# Replacements in a nanobody modelled against a tail assembly chaperone

Target, a tail assembly chaperone: MTNNVFTLQALREETKKQFEPFAIKLSDGSQCELKSTLRLSKEDRKTVKDSIDALSKMDYEDDSPEGLDKVVEIISKIFYAVADKPAKLLSDLHDDDKHIQVALMTKVLNAWIEDTEAGEA

Starting nanobody binder, numbered sequentially along the chain: ELQLVESGGGLVQAGGSLTVSCAASGRSFSIYNLGWSRQAPGKERELVAVIRRDGNTKYADTVKGRFTISRDNAKNTLYLQMNSLKPEDTAMYYCAAFLVSIHVPAYWGQGTQVTVSG

Co-folded model of the target and the binder:
Amino acid sequence: MTNNVFTLQALREETKKQFEPFAIKLSDGSQCELKSTLRLSKEDRKTVKDSIDALSKMDYEDDSPEGLDKVVEIISKIFYAVADKPAKLLSDLHDDDKHIQVALMTKVLNAWIEDTEAGEA
Amino acid sequence: ELQLVESGGGLVQAGGSLTVSCAASGRSFSIYNLGWSRQAPGKERELVAVIRRDGNTKYADTVKGRFTISRDNAKNTLYLQMNSLKPEDTAMYYCAAFLVSIHVPAYWGQGTQVTVSG
Repeated sequence: MTNNVFTLQALREETKKQFEPFAIKLSDGSQCELKSTLRLSKEDRKTVKDSIDALSKMDYEDDSPEGLDKVVEIISKIFYAVADKPAKLLSDLHDDDKHIQVALMTKVLNAWIEDTEAGEA
Repeated sequence: ELQLVESGGGLVQAGGSLTVSCAASGRSFSIYNLGWSRQAPGKERELVAVIRRDGNTKYADTVKGRFTISRDNAKNTLYLQMNSLKPEDTAMYYCAAFLVSIHVPAYWGQGTQVTVSG
């Protein structure tokens, strides 16, 4: 864009993208969609906000089995609130090495937050 | 989206002091734990300081007592005050924001170079 003038058509398309889901392709070739925060019910939005708050308060150095299980539990609550296929998504993110499983789940969560701006007040 | 931009790096003599900053834009970083990592040429990235959402801090042994991390949520800015600088502190300094683990951050900055000469 060679100047700072926006068209209403460009603003409309930008706005519609904010309501689009985040999509991730699963191992079976199907697609899992995570809702934009703009599409979440009041209850689901509260679940996401409370869960993100809980994650931010955890000990980032706790790699005990109990600590890792808690992270899995909290991120799973988020996926059940926002994903159309949460069980399949979680199955694809599973790894016998809990550190890898947590890292994969965290990467998906981070990507979803970035795409949907879910962390904003 | 949250964007992180470091500044304040430069050339400083050994024994000197320098403050590097990380400005966040796009949204508040208040929900995140924040950290500074550094990477010297030919070495792996080293976590040097963390400040949690609740204000608790932790430092690497190599910088403890010399570096101070702080955050100002109202200004959306993270700081690293570096005192008694040594040539070994020469590195690219990166800020990061993370919810769970500093090793899987939600956001990284581009880095700011700190060079300490004798």

All structures and binding outcomes described here were predicted by computer, and none was measured.

## Step 1: V100A/Y107F

With the starting design as the baseline, V100A/Y107F greatly raised predicted affinity. In the binder's CDR3, the smaller A100 still touched target L55 and V71. Y107 had hydrogen-bonded to target E114, whereas F107, lacking the hydroxyl, lay against target N110. Binder I102 and H103 gained hydrogen bonds to the backbone of target Y60 and E61, respectively. Binder E1 left the like-charged target E114, and binder K58 lost its salt bridge with target E61.

CDR3 may have seated better, although neither replacement could be credited alone. Both were carried forward into the reference, the best design at any given point.

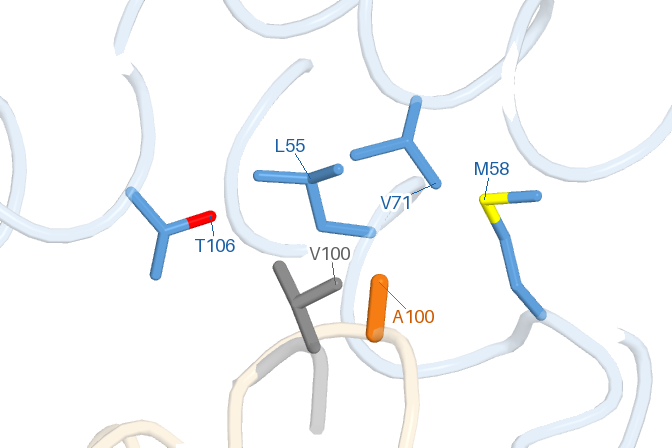
V100A beside target L55, M58, V71 and T106, with the old side chain in gray, the new one in orange and target residues in blue. Throughout, dashed lines are the polar contacts of just the one model drawn; the text follows the consensus of the predictions, so the two can differ.

## Step 2: F98Y

F98Y left the binder's modelled hold on the target looser than that of the reference. Either ring at this CDR3 position rested against target Y60, but binder R52 lost its hydrogen bond to the backbone of target S56, and binder A100 parted from target V71. The added hydroxyl may have disturbed the fit around Y60, and F98 was retained.

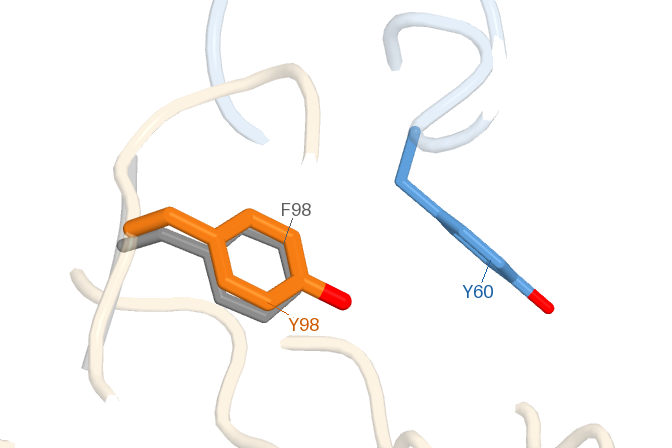
F98Y beside target Y60.

## Step 3: F107H

When F107H was made, computed binding went down sharply. This CDR3 residue exchanged its contact with target N110 for a hydrogen bond to target E114, and the binder shifted. Binder I31 lost target I113 and G119, and binder N33 no longer lay against target S56. Despite new contacts elsewhere, the polar ring appeared to favor a poorer placement, so F107 stayed.

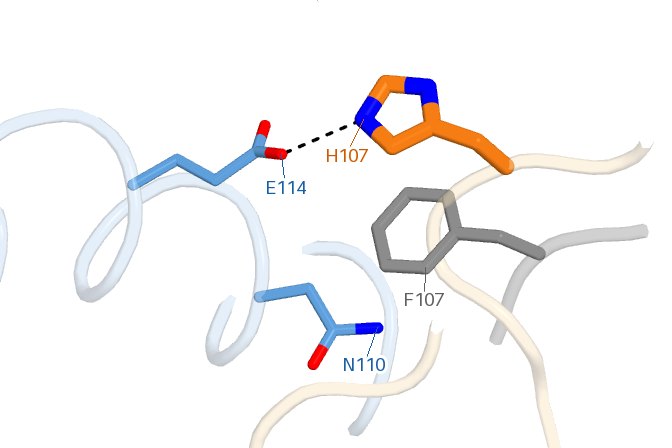
F107H with target N110 and E114.

## Step 4: R53H

R53H greatly weakened predicted binding and was discarded. In CDR2, binder R53 had formed a salt bridge with target D53 while leaning on target S56. Histidine still touched S56 and hydrogen-bonded to it, but the salt bridge disappeared. A shorter, mostly neutral side chain probably could not replace that charge pairing.

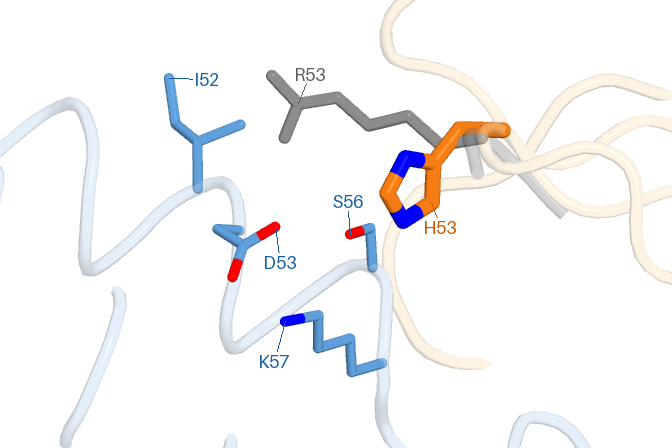
R53H with target I52, D53, S56 and K57.

## Step 5: F98Y/L99R

F98Y/L99R was predicted to give a poorer binder than the reference. In CDR3, L99 had touched target L109, whereas R99 reached target I113 and formed a salt bridge with target E117. The binder shifted, Y98 made no consistent contact, and binder N33 engaged target Y60 instead. Because F98Y had been unfavorable alone, the effect of L99R remained unclear. Neither was kept.

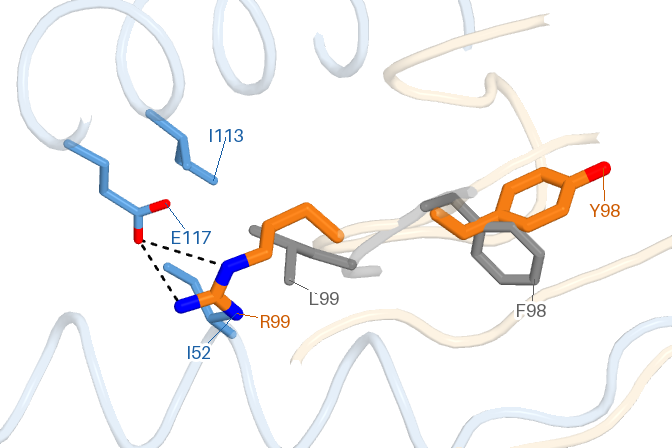
F98Y/L99R with target I52, I113 and E117, the old binder superimposed on the new pose.

## Step 6: Y32I/V104I

Against the reference, Y32I/V104I greatly lowered expected affinity and was dropped. Binder Y32 in CDR1 had hydrogen-bonded to target N110, and V104 in CDR3 had touched target V102 and A103. The variant could not be placed reliably on the target, so its contacts offered no explanation. An isoleucine side chain cannot make the tyrosine's hydrogen bond, but either replacement might have been responsible.

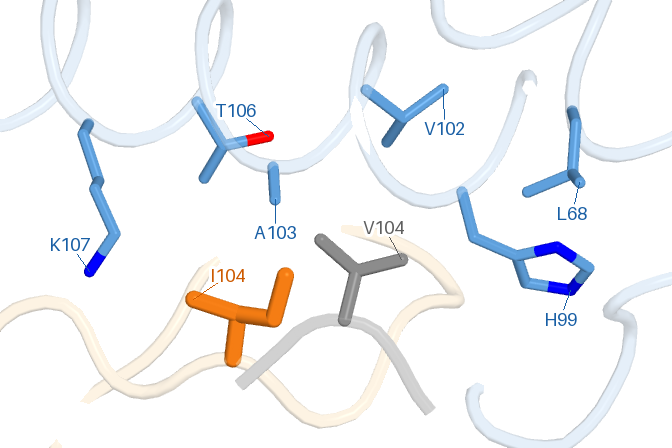
V104I with target residues including V102, A103, T106 and K107.

## Step 7: R52Y

R52Y left the predicted hold much looser and was not adopted. In CDR2, R52 had hydrogen-bonded to the backbone of target S56 and M58 while lying against target Y60. Tyrosine bonded to the backbone of Y60 instead, and binder H103 lost its contacts with target E61. A new salt bridge between binder K58 and target D59 apparently did not compensate.

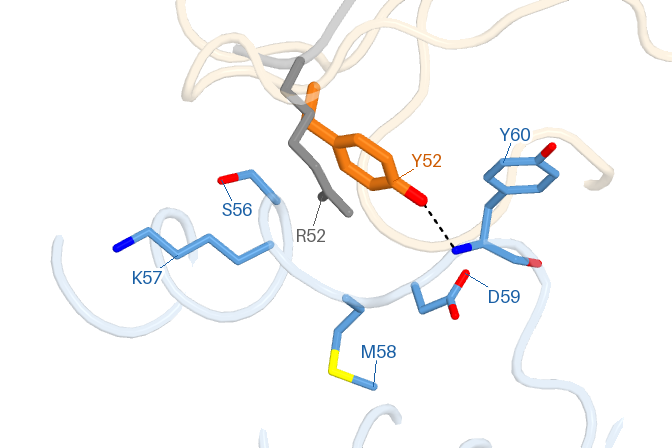
R52Y with target S56, K57, M58, D59 and Y60.

## Step 8: R52F

With R52F in the binder, modelled binding fell steeply. Phenylalanine preserved the contact with target Y60 but offered no side-chain hydrogen bonds, and binder E1 again approached the like-charged target E114. Together with R52Y, this suggested that the target backbone here needed arginine's long reach and hydrogen-bond donors. R52 was retained.

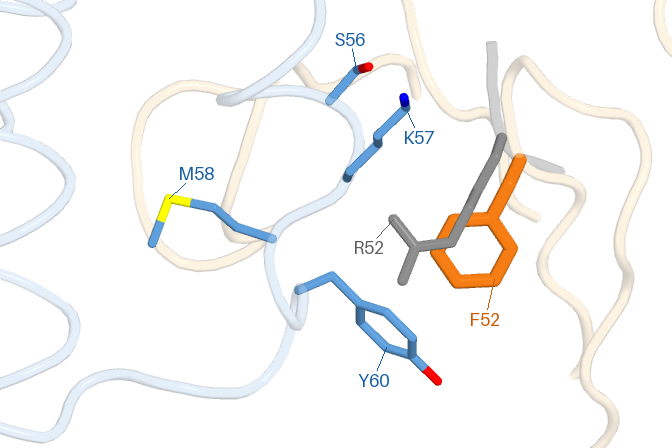
R52F with target S56, K57, M58 and Y60.

## Step 9: R53W

R53W severely weakened computed binding and was set aside. No dependable bound arrangement emerged, so new contacts could not be assessed. Like histidine, the bulky, neutral tryptophan removed the CDR2 charge that had paired with target D53, which supported the inference that this salt bridge mattered.

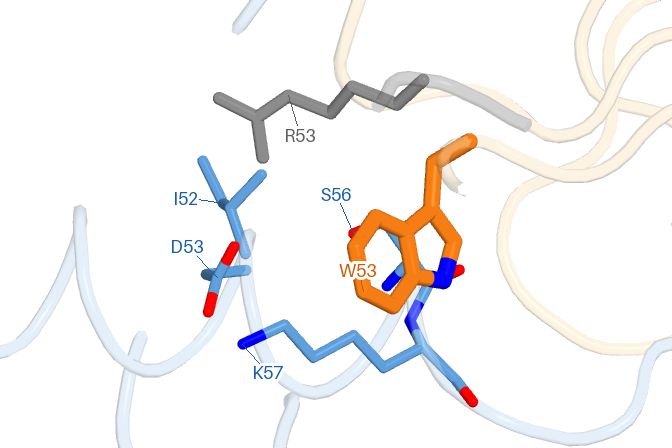
R53W with target I52, D53, S56 and K57.

## Step 10: I31S/I102P

I31S/I102P was expected to bind far more poorly than the reference and was rejected. Binder I31 in CDR1 had touched target I113 and G119. I102 in CDR3 had lain against target Y60 and E61, bonding backbone to backbone with Y60. The variant's position on the target was uncertain. Serine offers less nonpolar surface, and proline constrains the backbone and lacks an amide hydrogen, so either could have contributed.

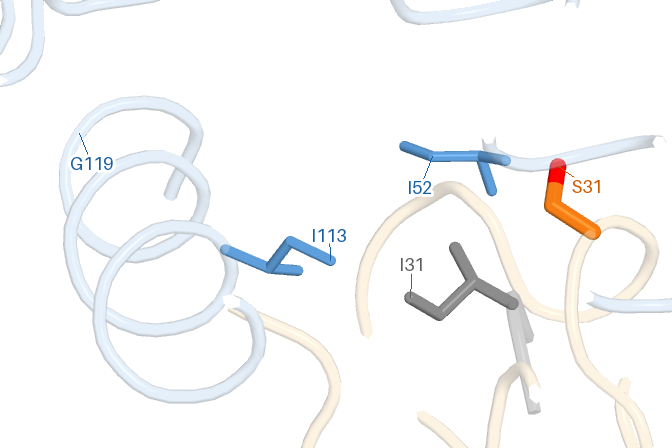
I31S with target I52, I113 and G119.

## Step 11: I31M/V104P

Relative to the reference, I31M/V104P raised predicted affinity. In CDR1, M31 reached target I52 in place of I113 and G119. In CDR3, P104 only grazed target A103, where valine had touched both V102 and A103. Binder P105 gained contact with target T106, binder L99 met target I113, and binder Y32 hydrogen-bonded to target E114, although some packing against target V71 and E61 was lost.

Proline may have stiffened the loop in a useful shape, but its effect was not isolated. The pair entered the reference.

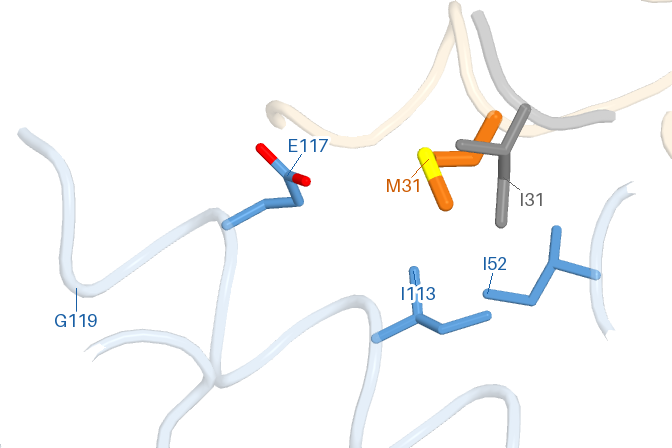
I31M with target I52, I113, E117 and G119.

## Step 12: I102H

I102H made the modelled grip far looser than that of the new reference and was not kept. Histidine preserved this CDR3 position's contacts with target Y60 and E61 and added a hydrogen bond to the Y60 backbone. However, binder H103 lost its bond to the backbone of target E61, and binder P105 left target A103 and T106. The cost therefore seemed to fall on the rest of the loop.

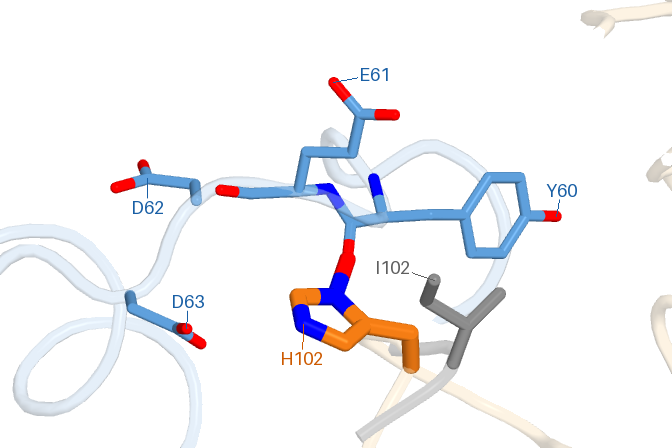
I102H with target Y60, E61, D62 and D63.

## Step 13: M31V

When M31V was introduced, predicted binding went up. Valine rested against target I113, as the original isoleucine had, and gave up methionine's contact with target I52. Elsewhere in CDR1, Y32 moved its hydrogen bond from target E114 to target N110 and settled against that residue, while the backbone of binder R27 bonded to E114. A compact hydrophobic side chain may have let CDR1 fit this helix better. This design became the reference.

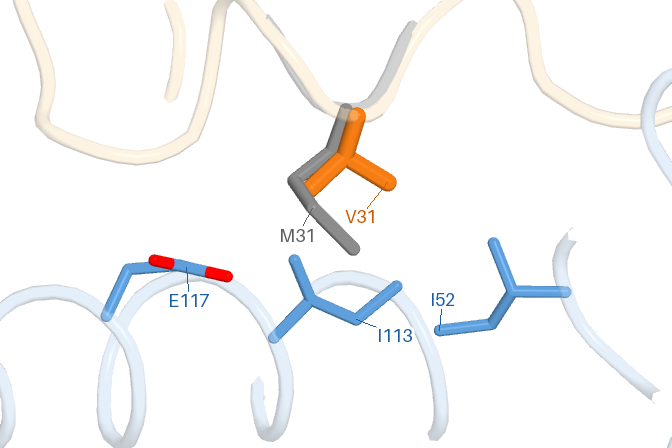
M31V with target I52, I113 and E117.

## Step 14: I102N

I102N markedly weakened expected binding, so I102 stayed. Asparagine touched target M58, Y60 and D62 and hydrogen-bonded to the D62 backbone, but CDR3 lost its backbone pairing with Y60. The bonds from binder R27 to target E114 and from binder Y32 to target N110 also disappeared. As with histidine, a polar side chain here seemed to gain local bonds at the expense of the wider fit.

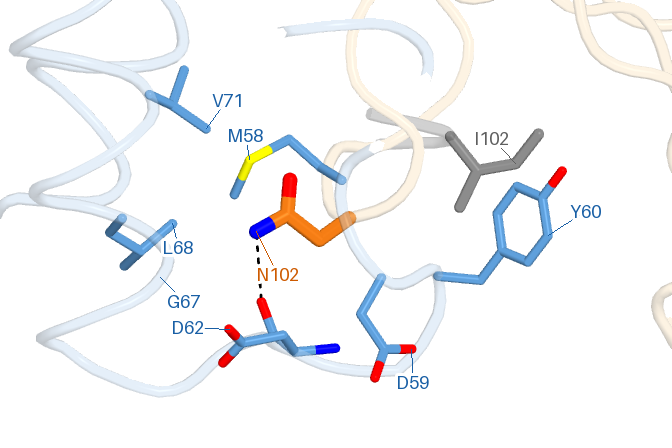
I102N with target residues including M58, D59, Y60 and D62, the old binder superimposed on the new pose.

## Step 15: N33S/F107R

N33S/F107R was computed to be a much poorer binder than the reference and was discarded. In CDR1, N33 had lain against target S56 and bonded to its backbone, whereas the shorter serine hardly reached it. In CDR3, R107 traded contact with target N110 for a salt bridge with target E114, which lost its bonds to binder R27 and S28. Arginine may have competed with CDR1 for E114, although the two replacements were not separated.

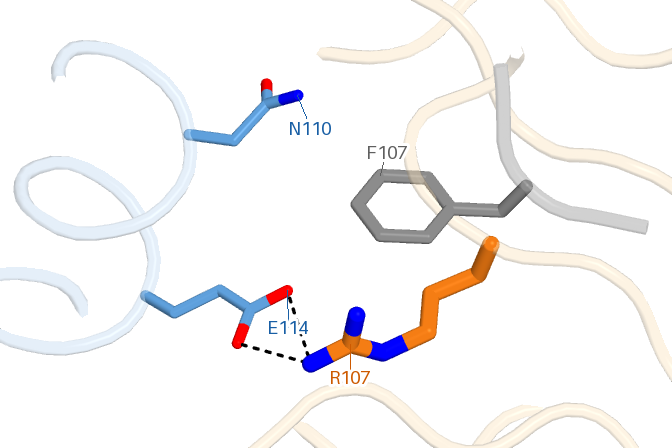
F107R with target N110 and E114.

## Step 16: V31K/F107Y

With the reference as the baseline, V31K/F107Y greatly lowered modelled affinity and was dropped. No trustworthy complex was obtained, leaving the cause open. Lysine put a charge where binder V31 had met the nonpolar target I113. Tyrosine restored the starting hydroxyl to the CDR3 ring that had rested on target N110.

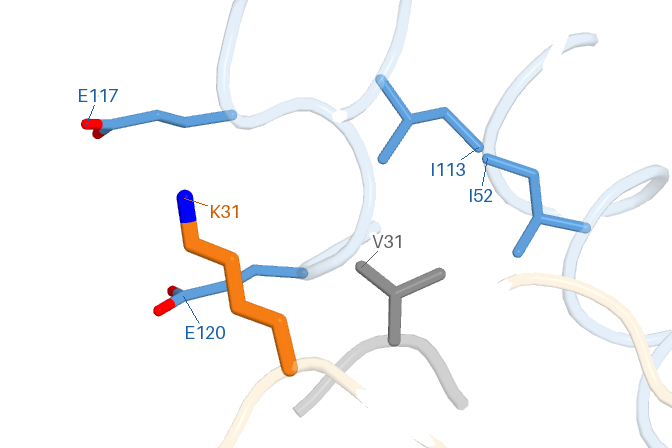
V31K with target I52, I113, E117 and E120.

## Step 17: L99Y

L99Y left the predicted hold far looser than that of the reference and was not carried forward. In CDR3, L99 had nestled against target L55 and L109. The variant had no well-defined placement from which to read contacts, but a larger ring with a polar tip plausibly fitted poorly between those leucines.

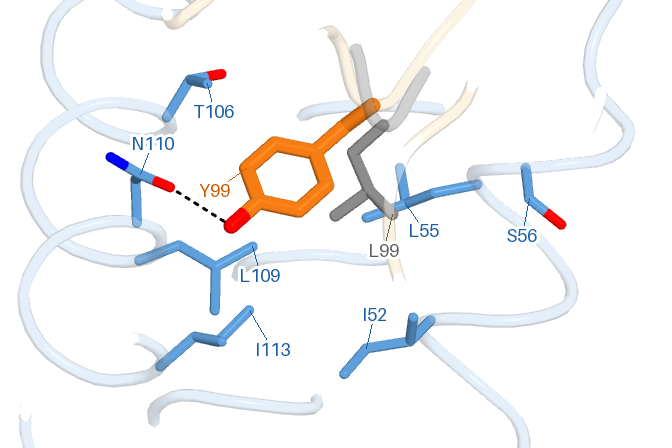
L99Y with target residues including I52, L55, L109 and I113.

## The design carrying I31V/V100A/V104P/Y107F

The best design overall came from step 13. It was predicted to bind far better than the starting nanobody, and its interface was modelled with confidence.

Final sequence: ELQLVESGGGLVQAGGSLTVSCAASGRSFSVYNLGWSRQAPGKERELVAVIRRDGNTKYADTVKGRFTISRDNAKNTLYLQMNSLKPEDTAMYYCAAFLASIHPPAFWGQGTQVTVSG

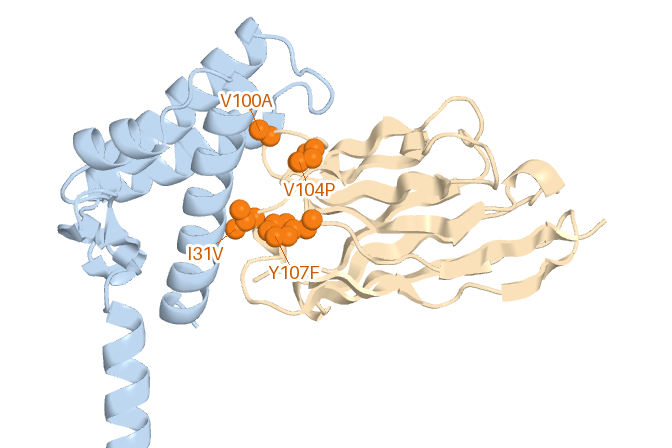
The whole final complex, with the target in pale blue, the binder in pale orange and the side chains of I31V/V100A/V104P/Y107F as orange spheres.

## What the predictions favored

Around target Y60, the predictions favored nonpolar contact from binder L47, V50, F98 and I102, with I102 and H103 bonding to the backbone of that target loop. Nearby, they favored arginine at binder positions 52 and 53, the first for the backbone of target S56 and M58 and the second for the charge of target D53.

Along the target helices, they favored modest aliphatic side chains: binder V31 against target I113, L99 against target L55 and L109, and A100 against target L55. Binder Y32 and F107 met target N110, while binder P105, following P104, covered target A103, T106 and K107. Support for A100 and P104 came only from paired replacements.

The predictions argued against aromatic replacements for either arginine, tyrosine at binder position 98 or 99, and polar side chains at 102 or 107. Serine and lysine at 31 also fared badly, though only in pairs. A new hydrogen bond or salt bridge was no assurance of improvement: designs in which binder position 107 bonded to target E114 consistently ranked below their counterparts with phenylalanine against target N110.